A binder that meets an exposed strand of a protein has a mixed chemical problem to solve. Nonpolar side chains gain from being covered, whereas backbone groups and charges give up their water readily only when offered new partners. The target here, a dynein light chain, presented all of these along a strand flanked by a loop and a helix, and the binder was a nanobody.

Target sequence: MMNQRSAYVSDMEPTPRVFMVEKTDFRGKQRSRVMDDIRKCIIDHQSEDGDSQRDLAHDLKEMMDEHYGRYWHVIVGTDYSAFMSYCPGSYIQASYGDLVVLLFRLG

Starting nanobody: EVQLVESGGGLVQPGGSLRLSCAASGGTSSYNRMGWFRQAPGKEREFVAAINIITGFAAYADSVKGRFTISADNSKNTAYLQMNSLKPEDTAVYYCAKQRGLRSYDWGQGTLVTVSS

Co-folded model of the target and the binder:
Amino acid sequence: MMNQRSAYVSDMEPTPRVFMVEKTDFRGKQRSRVMDDIRKCIIDHQSEDGDSQRDLAHDLKEMMDEHYGRYWHVIVGTDYSAFMSYCPGSYIQASYGDLVVLLFRLG
Amino acid sequence: EVQLVESGGGLVQPGGSLRLSCAASGGTSSYNRMGWFRQAPGKEREFVAAINIITGFAAYADSVKGRFTISADNSKNTAYLQMNSLKPEDTAVYYCAKQRGLRSYDWGQGTLVTVSS
Repeated sequence: MMNQRSAYVSDMEPTPRVFMVEKTDFRGKQRSRVMDDIRKCIIDHQSEDGDSQRDLAHDLKEMMDEHYGRYWHVIVGTDYSAFMSYCPGSYIQASYGDLVVLLFRLG
Repeated sequence: EVQLVESGGGLVQPGGSLRLSCAASGGTSSYNRMGWFRQAPGKEREFVAAINIITGFAAYADSVKGRFTISADNSKNTAYLQMNSLKPEDTAVYYCAKQRGLRSYDWGQGTLVTVSS
């Protein structure tokens, strides 16, 4: 087995298909609930199609608007950058494999 | 560039325990995921566990759930892997990884864990 330095070979690195919450300012019981709701929505929405990512963003927004107040914004993708303002307690970023979802609320 | 210093590997009997540590230093990143992968001889590298060192959220491979626990000390940029009820099939080189970008990781040198009677 040849050892290679692993310092920079990003395209060849496996990305585990696990749900992770990367950043949030939700707190308390609502934090646990919203993480579970997002995880379930992502898992139930597993698809290989690009249209599936747009559908996921819509479904996440509808779920969040219904359960956590109105005017949620959702970004879903695998290679984007984002920076935004948001109301305190209304931000969550999560991942599933290469998929990154970003949810936040302005009002 | 992040440097990863791993420790805690060794030889242990089946049913035993080991605790791995991985300290990250030297770099700064907006990404907070750290984790462990392992590679047994003749097999592909596989995911073991990961934690976001800021949120505390942890994820595990099915093969280690209930036996391994990942934790972090975010003030030290250090992740720990407590491995209990070790089995011979856990024998592998364990690699610490720290996220550098959306799909890129920095990797440690690896530490050998051998579970054998």

All structures and outcomes were computed, with each effect inferred from a predicted complex and none measured. Residues are numbered sequentially along each chain, without an antibody numbering scheme.

In the starting model, the binder's CDR2 loop lay along the strand, placing Phe57 against target Phe19, Met20, Val21 and the helix residue Met35. In CDR1, Arg33 formed a salt bridge with target Glu22. Framework residues covered target Glu13, Pro16 and Val18, while CDR3 reached target Asp79 and Asp98. Each trial made one or two swaps in the parent sequence, meaning the best binder so far.

In trial 1, the N52F variant gave a large loss of predicted affinity. Binder Asn52 had hydrogen-bonded to both the backbone and the side chain of target Glu22. A phenyl ring can make neither bond and needs more room, which probably explained the loss, although the variant could not be placed reliably on the target.

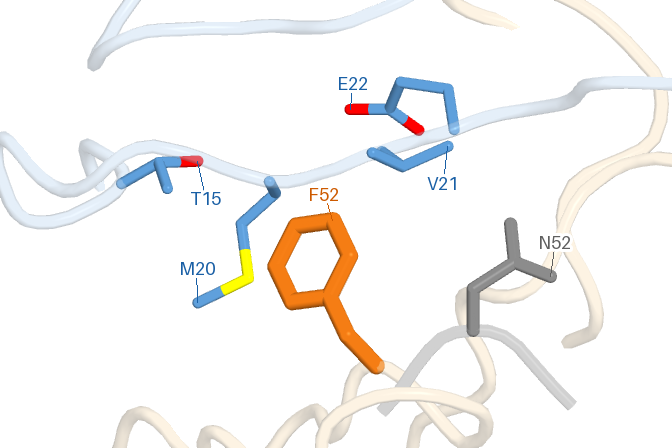
N52F beside target Met20, Val21 and Glu22, with the old side chain in gray, the new one in orange and target residues in blue. Here and below, any dashes link polar atoms that lie close in one sampled model; the discussion ignores those that don't recur across predictions.

Compared with the parent sequence, the binder carrying F57G in trial 2 showed a steep fall in modelled affinity. Glycine removed the ring that had covered target Phe19, Met20, Val21 and Met35, and no dependable binding geometry emerged. Burial of this nonpolar patch appeared to matter, and Phe57 was retained.

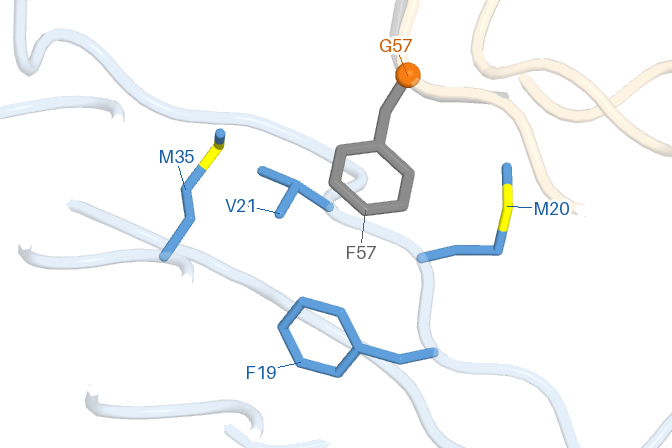
F57G, superimposed on the earlier design's pose, with target Phe19, Met20, Val21 and Met35.

When N52H was made in trial 3, predicted affinity dropped sharply, and the binder's position became uncertain. Histidine can form hydrogen bonds, but its ring may have been too bulky to reproduce those of asparagine with target Glu22. Polarity alone seemed insufficient here.

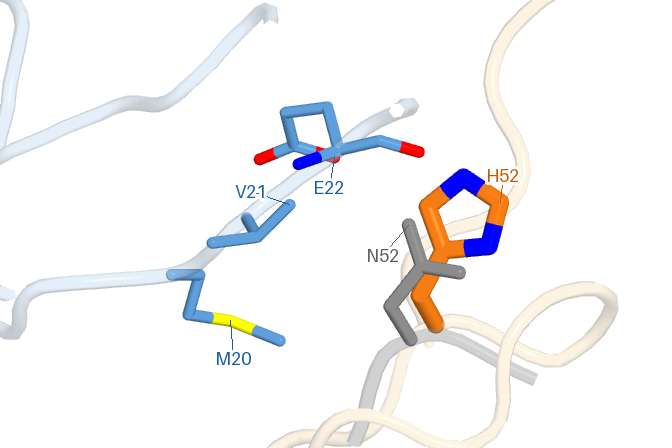
N52H next to target Met20, Val21 and Glu22.

The effect of Y105S in trial 4 was unfavorable for predicted binding. Tyr105, in the binder's CDR3, had only grazed target Pro14 and Pro16, and the serine variant had no well-defined placement. Aromatic rings often sit well against proline, but such light contacts did not fully explain the loss.

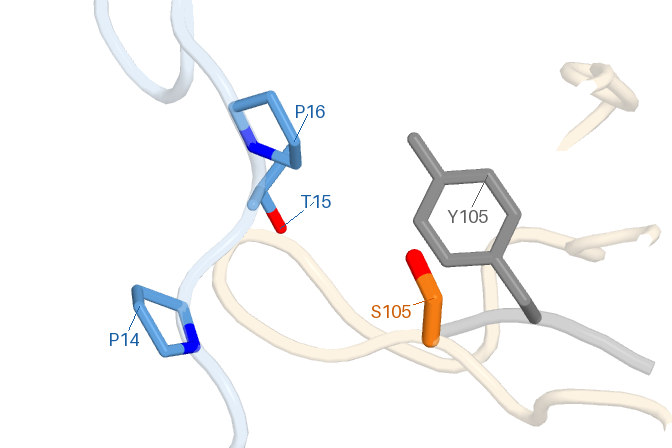
Y105S near target Pro14, Thr15 and Pro16.

Trial 5 combined N52P with R103Y and gave a large loss of computed affinity. Proline lacks the amide with which binder Asn52 had engaged target Glu22, while tyrosine removed a CDR3 positive charge beside target Asp98. Either could have been costly, and the unreliable model of the double variant could not separate them. The starting design remained the parent sequence.

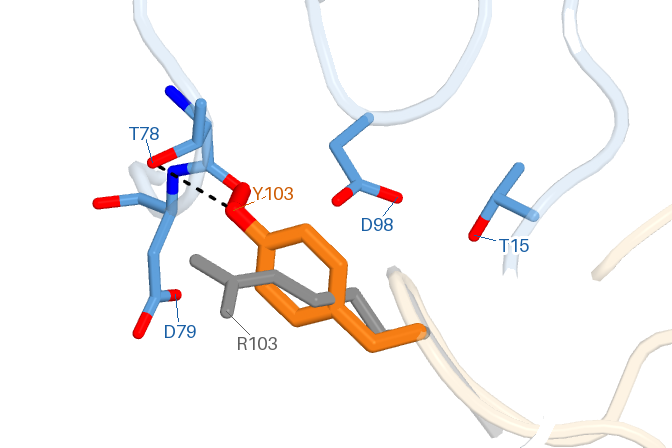
R103Y with target Thr78, Asp79 and Asp98.

Relative to the parent sequence, the binder carrying T55I in trial 6 showed a gain in predicted affinity. In CDR2, Thr55 had hydrogen-bonded to the backbone of target Val21 and, through its own backbone, to target Arg31. Ile55 made neither bond in this model and instead rested against Val21. Isoleucine keeps threonine's branched shape but is entirely nonpolar, so hydrophobic contact apparently outweighed the lost polar interactions. T55I was carried forward.

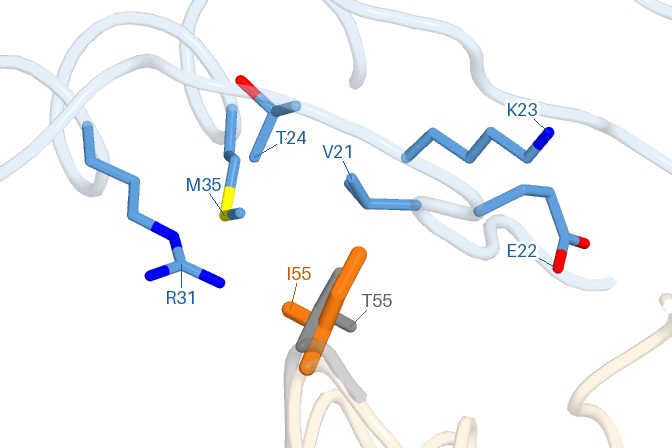
T55I among target Val21, Lys23, Thr24 and Arg31.

With A59L in trial 7, expected affinity fell steeply. Ala59 of the binder's CDR2 had touched target Val18 with its single methyl group, and the leucine variant found no convincing fit. Although both residues are nonpolar, the space beside the strand probably could not take the larger one.

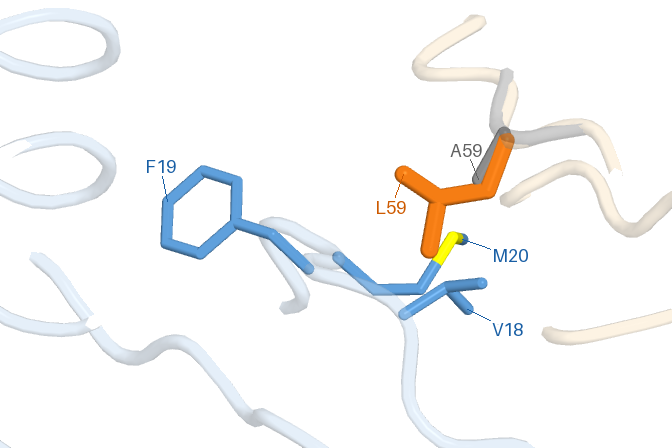
A59L, overlaid on the earlier design's pose, with target Val18, Phe19 and Met20.

In trial 8, N52S was roughly neutral for predicted binding. In the current parent sequence, Asn52 bonded to the backbone of target Glu22, and serine preserved that hydrogen bond. A small polar side chain thus seemed to be enough. With no clear gain, Asn52 stayed.

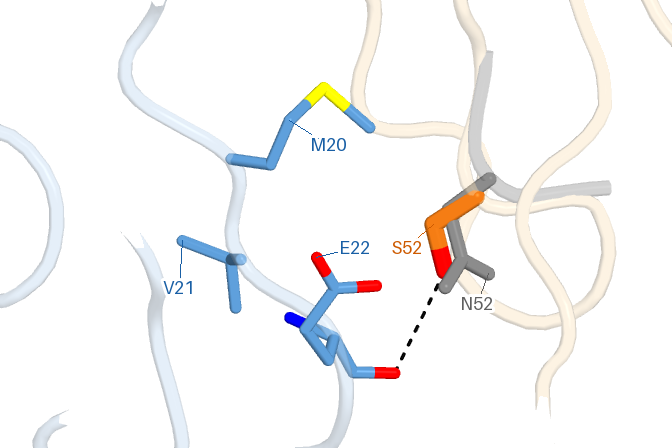
N52S alongside target Met20, Val21 and Glu22.

The variant of trial 9, N52E with L102V, lost predicted affinity and could not be positioned with certainty. Glutamate put a longer, negatively charged side chain where binder Asn52 had met target Glu22, inviting repulsion. Leu102 in CDR3 had only brushed target Thr78, Asp79 and Val100, but its share of the loss was not isolated. Neither swap was kept.

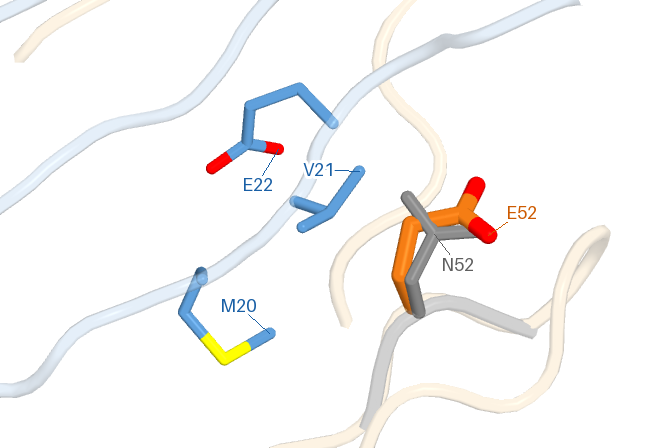
N52E near target Met20, Val21 and Glu22.

Against the parent sequence, the binder carrying F57Y in trial 10 showed higher modelled affinity. Tyr57 covered the same target residues as phenylalanine had: Phe19, Met20, Val21 and Met35. The added hydroxyl may have suited the polar rim of that patch, but the unchanged contacts did not account for the gain. F57Y joined T55I in the parent sequence.

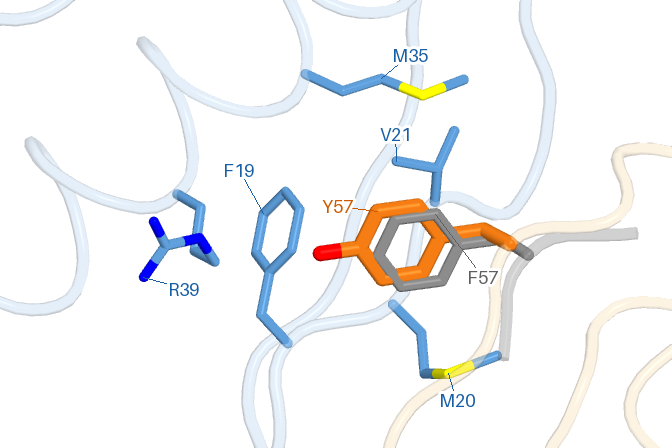
F57Y with target Phe19, Met20, Val21, Met35 and Arg39.

When Y57K and Y105K were made together in trial 11, predicted affinity plunged, leaving no trustworthy arrangement of the complex. The first swap put a flexible, charged chain where a ring had covered the target's nonpolar patch. The second replaced binder Tyr105, which by then touched target Glu13 and bonded to it through the binder backbone. Both positions had already proved sensitive, so both may have contributed.

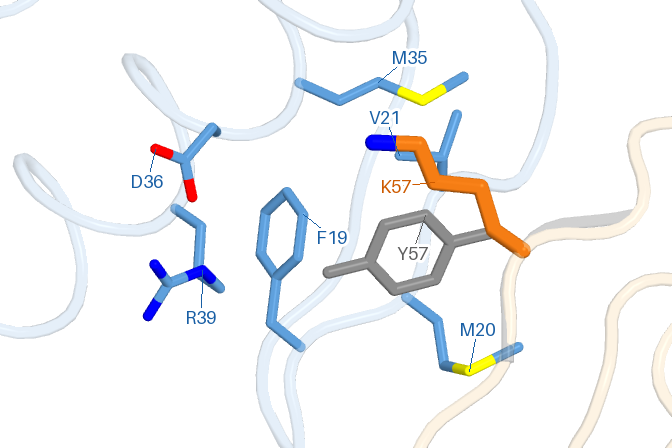
Y57K, placed on the earlier design's pose, with target Phe19, Met20, Val21, Met35 and Arg39.

The effect of I55Y in trial 12 was strongly unfavorable for computed binding. In the parent model, Ile55 nestled among target Val21, Lys23 and Thr24, with its backbone bonded to target Arg31. The variant's placement was unresolved, but a long, rigid ring plausibly overfilled a niche suited to a compact side chain.

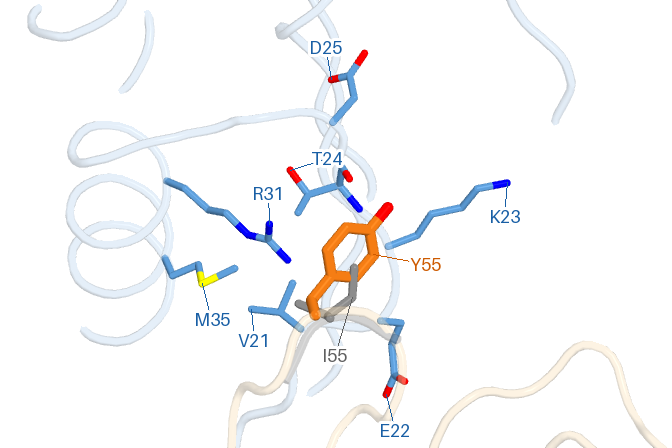
I55Y, superimposed on the earlier design's pose, with target Val21, Lys23, Thr24 and Arg31.

Trial 13 paired I55V with Q99R and left predicted affinity about level. Binder Val55 kept its contacts with target Val21, Lys23 and Arg31 but no longer reached Thr24. In CDR3, Arg99 formed a salt bridge with target Glu22, where glutamine had lacked a steady partner. The binder also shifted, so that its Asn52 gained a bond to Glu22 while its Phe37 left target Pro14 and its Tyr105 lost the bond to target Glu13. Gains and losses may have cancelled, and neither swap was adopted.

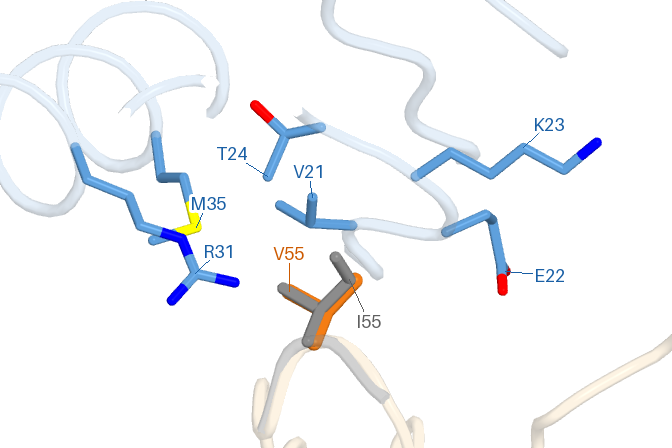
I55V beside target Val21, Lys23, Thr24 and Arg31.

Compared with the parent sequence, the binder carrying Y57V in trial 14 showed a large loss of predicted affinity. Valine still touched target Met35 but lost Phe19, Met20 and Val21. The binder moved, bringing its Trp107 against target Met12 and breaking the bond from its Tyr105 to target Glu13. A short nonpolar side chain apparently could not span helix and strand as the ring had.

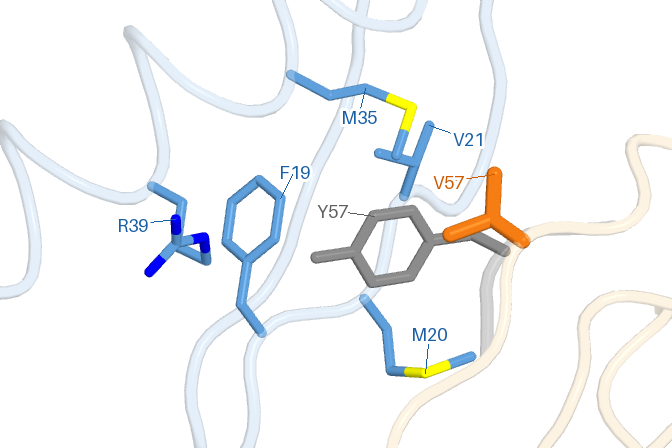
Y57V with target Phe19, Met20, Val21 and Met35.

With Q99A and G101T in trial 15, modelled affinity climbed. Neither CDR3 position made steady contact with the target before or after. Elsewhere, binder Tyr31, Ala59 and Leu102 gained contacts with target Lys23, Met20 and Glu22, respectively, while binder Arg33 lost a hydrogen bond to target Ser95. Shortening one side chain and replacing a flexible glycine may have helped the loop settle, though neither swap could be credited alone. Both entered the parent sequence.

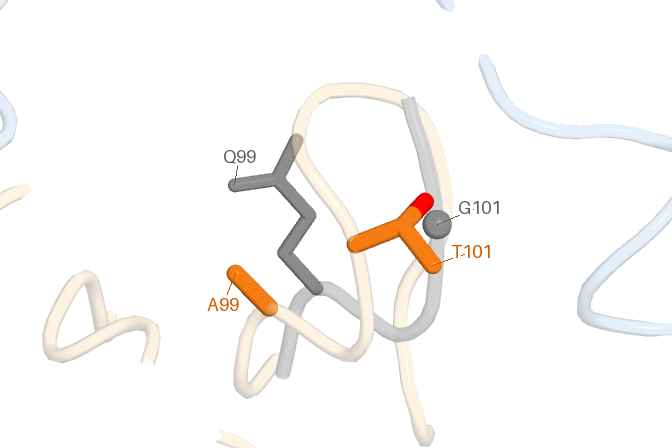
Q99A and G101T, with no target residue near enough to be drawn.

In trial 16, Y57W was about neutral for predicted binding. Tryptophan retained the ring's contacts with the nonpolar patch, reached target Arg39 and hydrogen-bonded to the backbone of target Phe19, while binder Arg103 lost its packing against target Thr78. The site seemed to accept a larger aromatic group without rewarding the extra contacts, and Tyr57 was kept.

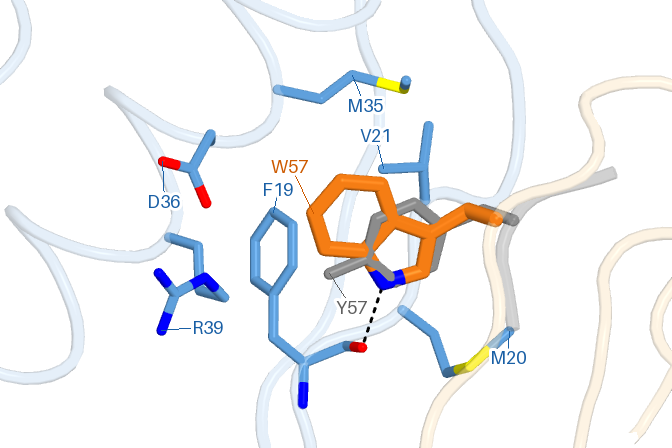
Y57W among target Phe19, Met20, Val21, Met35 and Arg39.

The variant of trial 17, I55L with A99L, roughly matched the parent sequence in computed affinity. Binder Leu55 held target Val21 and Thr24 but gave up Lys23 and Arg31, and Leu99 only skimmed target Glu22. Binder Ala50 replaced Ala59 against target Met20, and binder Arg103 lost some contact with target Thr78 and Asp98. The pair of aliphatic swaps appeared tolerable but was not carried forward.

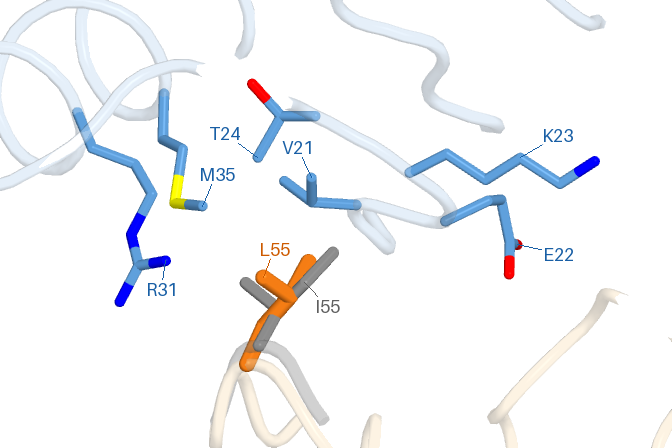
I55L near target Val21, Lys23, Thr24 and Arg31.

Relative to the parent sequence, the binder carrying Y57I in trial 18 showed far lower predicted affinity. Isoleucine met target Val21, Arg31 and Met35 but missed Phe19 and Met20. Nearby, binder Ile55 lost packing against target Lys23, Thr24 and Arg31, although binder Ala50 gained Met20. As with valine, a branched chain seemed a poor substitute for a broad, flat ring.

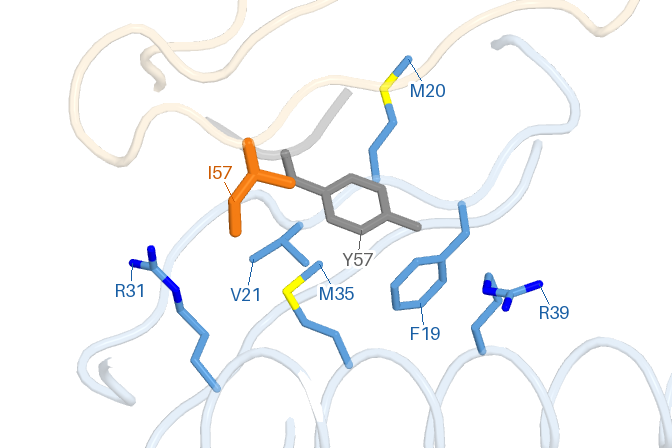
Y57I with target Phe19, Met20, Val21, Arg31 and Met35.

When A59F was made in trial 19, expected affinity dropped heavily. Binder Ala59 had touched target Val18 and Met20, whereas phenylalanine reached Phe19, Met20, Val21 and Met35, the patch already served by binder Tyr57. That tyrosine lost Phe19 and Met20, and binder Ile55 lost target Lys23. The two rings probably competed for one surface, and the swap was discarded.

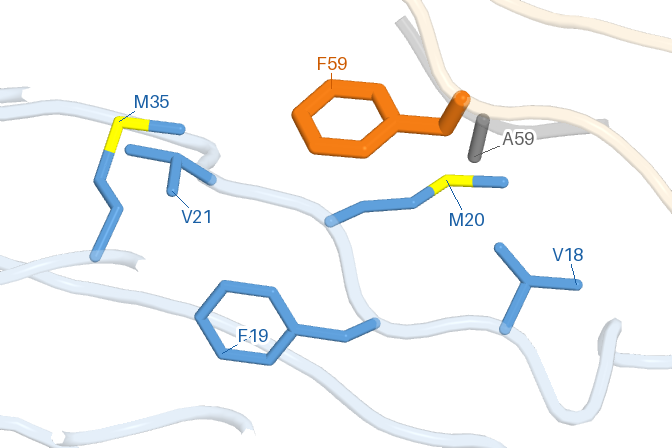
A59F beside target Val18, Phe19, Met20, Val21 and Met35.

The best design overall was the one from trial 15, carrying T55I, F57Y, Q99A and G101T. Its predicted binding was far better than that of the starting nanobody, although the modelled interface was only moderately certain.

Final nanobody: EVQLVESGGGLVQPGGSLRLSCAASGGTSSYNRMGWFRQAPGKEREFVAAINIIIGYAAYADSVKGRFTISADNSKNTAYLQMNSLKPEDTAVYYCAKARTLRSYDWGQGTLVTVSS

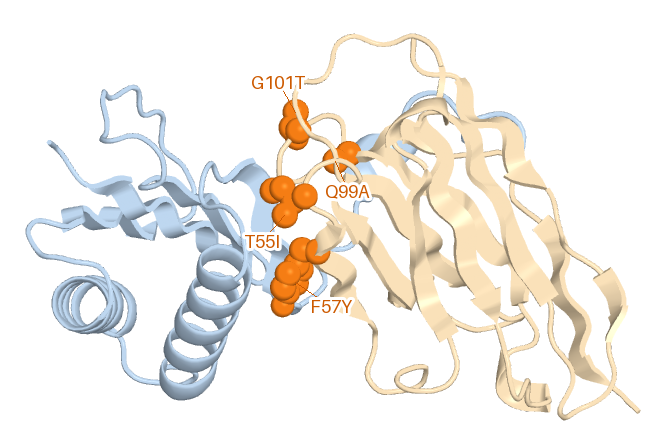
The final complex, with the target in pale blue, the binder in pale orange and side chains that differ from the start as orange spheres.

Taken together, the predictions favored a binder whose CDR2 fitted closely along the target strand. Binder position 57 needed an aromatic ring across target Phe19, Met20, Val21 and Met35, with tyrosine ahead of phenylalanine and tryptophan about equal to tyrosine. Position 55 favored a medium aliphatic side chain against target Val21, namely isoleucine, with valine and leucine tolerated in paired swaps. Position 52 called for a small hydrogen-bonding residue, asparagine or serine, at the backbone of target Glu22, and position 59 did best as alanine.

Around this core, the preferred model kept salt bridges from binder Arg33 and Arg103 to target Glu22 and Asp98, respectively, and framework aromatics against target Pro14, Pro16 and Val18. In CDR3, the predictions favored keeping Tyr105 and pairing Ala99 with Thr101, apparently for an indirect benefit. They disfavored rings at binder positions 52 and 55, bulk at 59, and loss of the ring at 57. Proline or glutamate at 52 and lysine at 57 or 105 also looked unpromising, though each was tested only alongside another swap.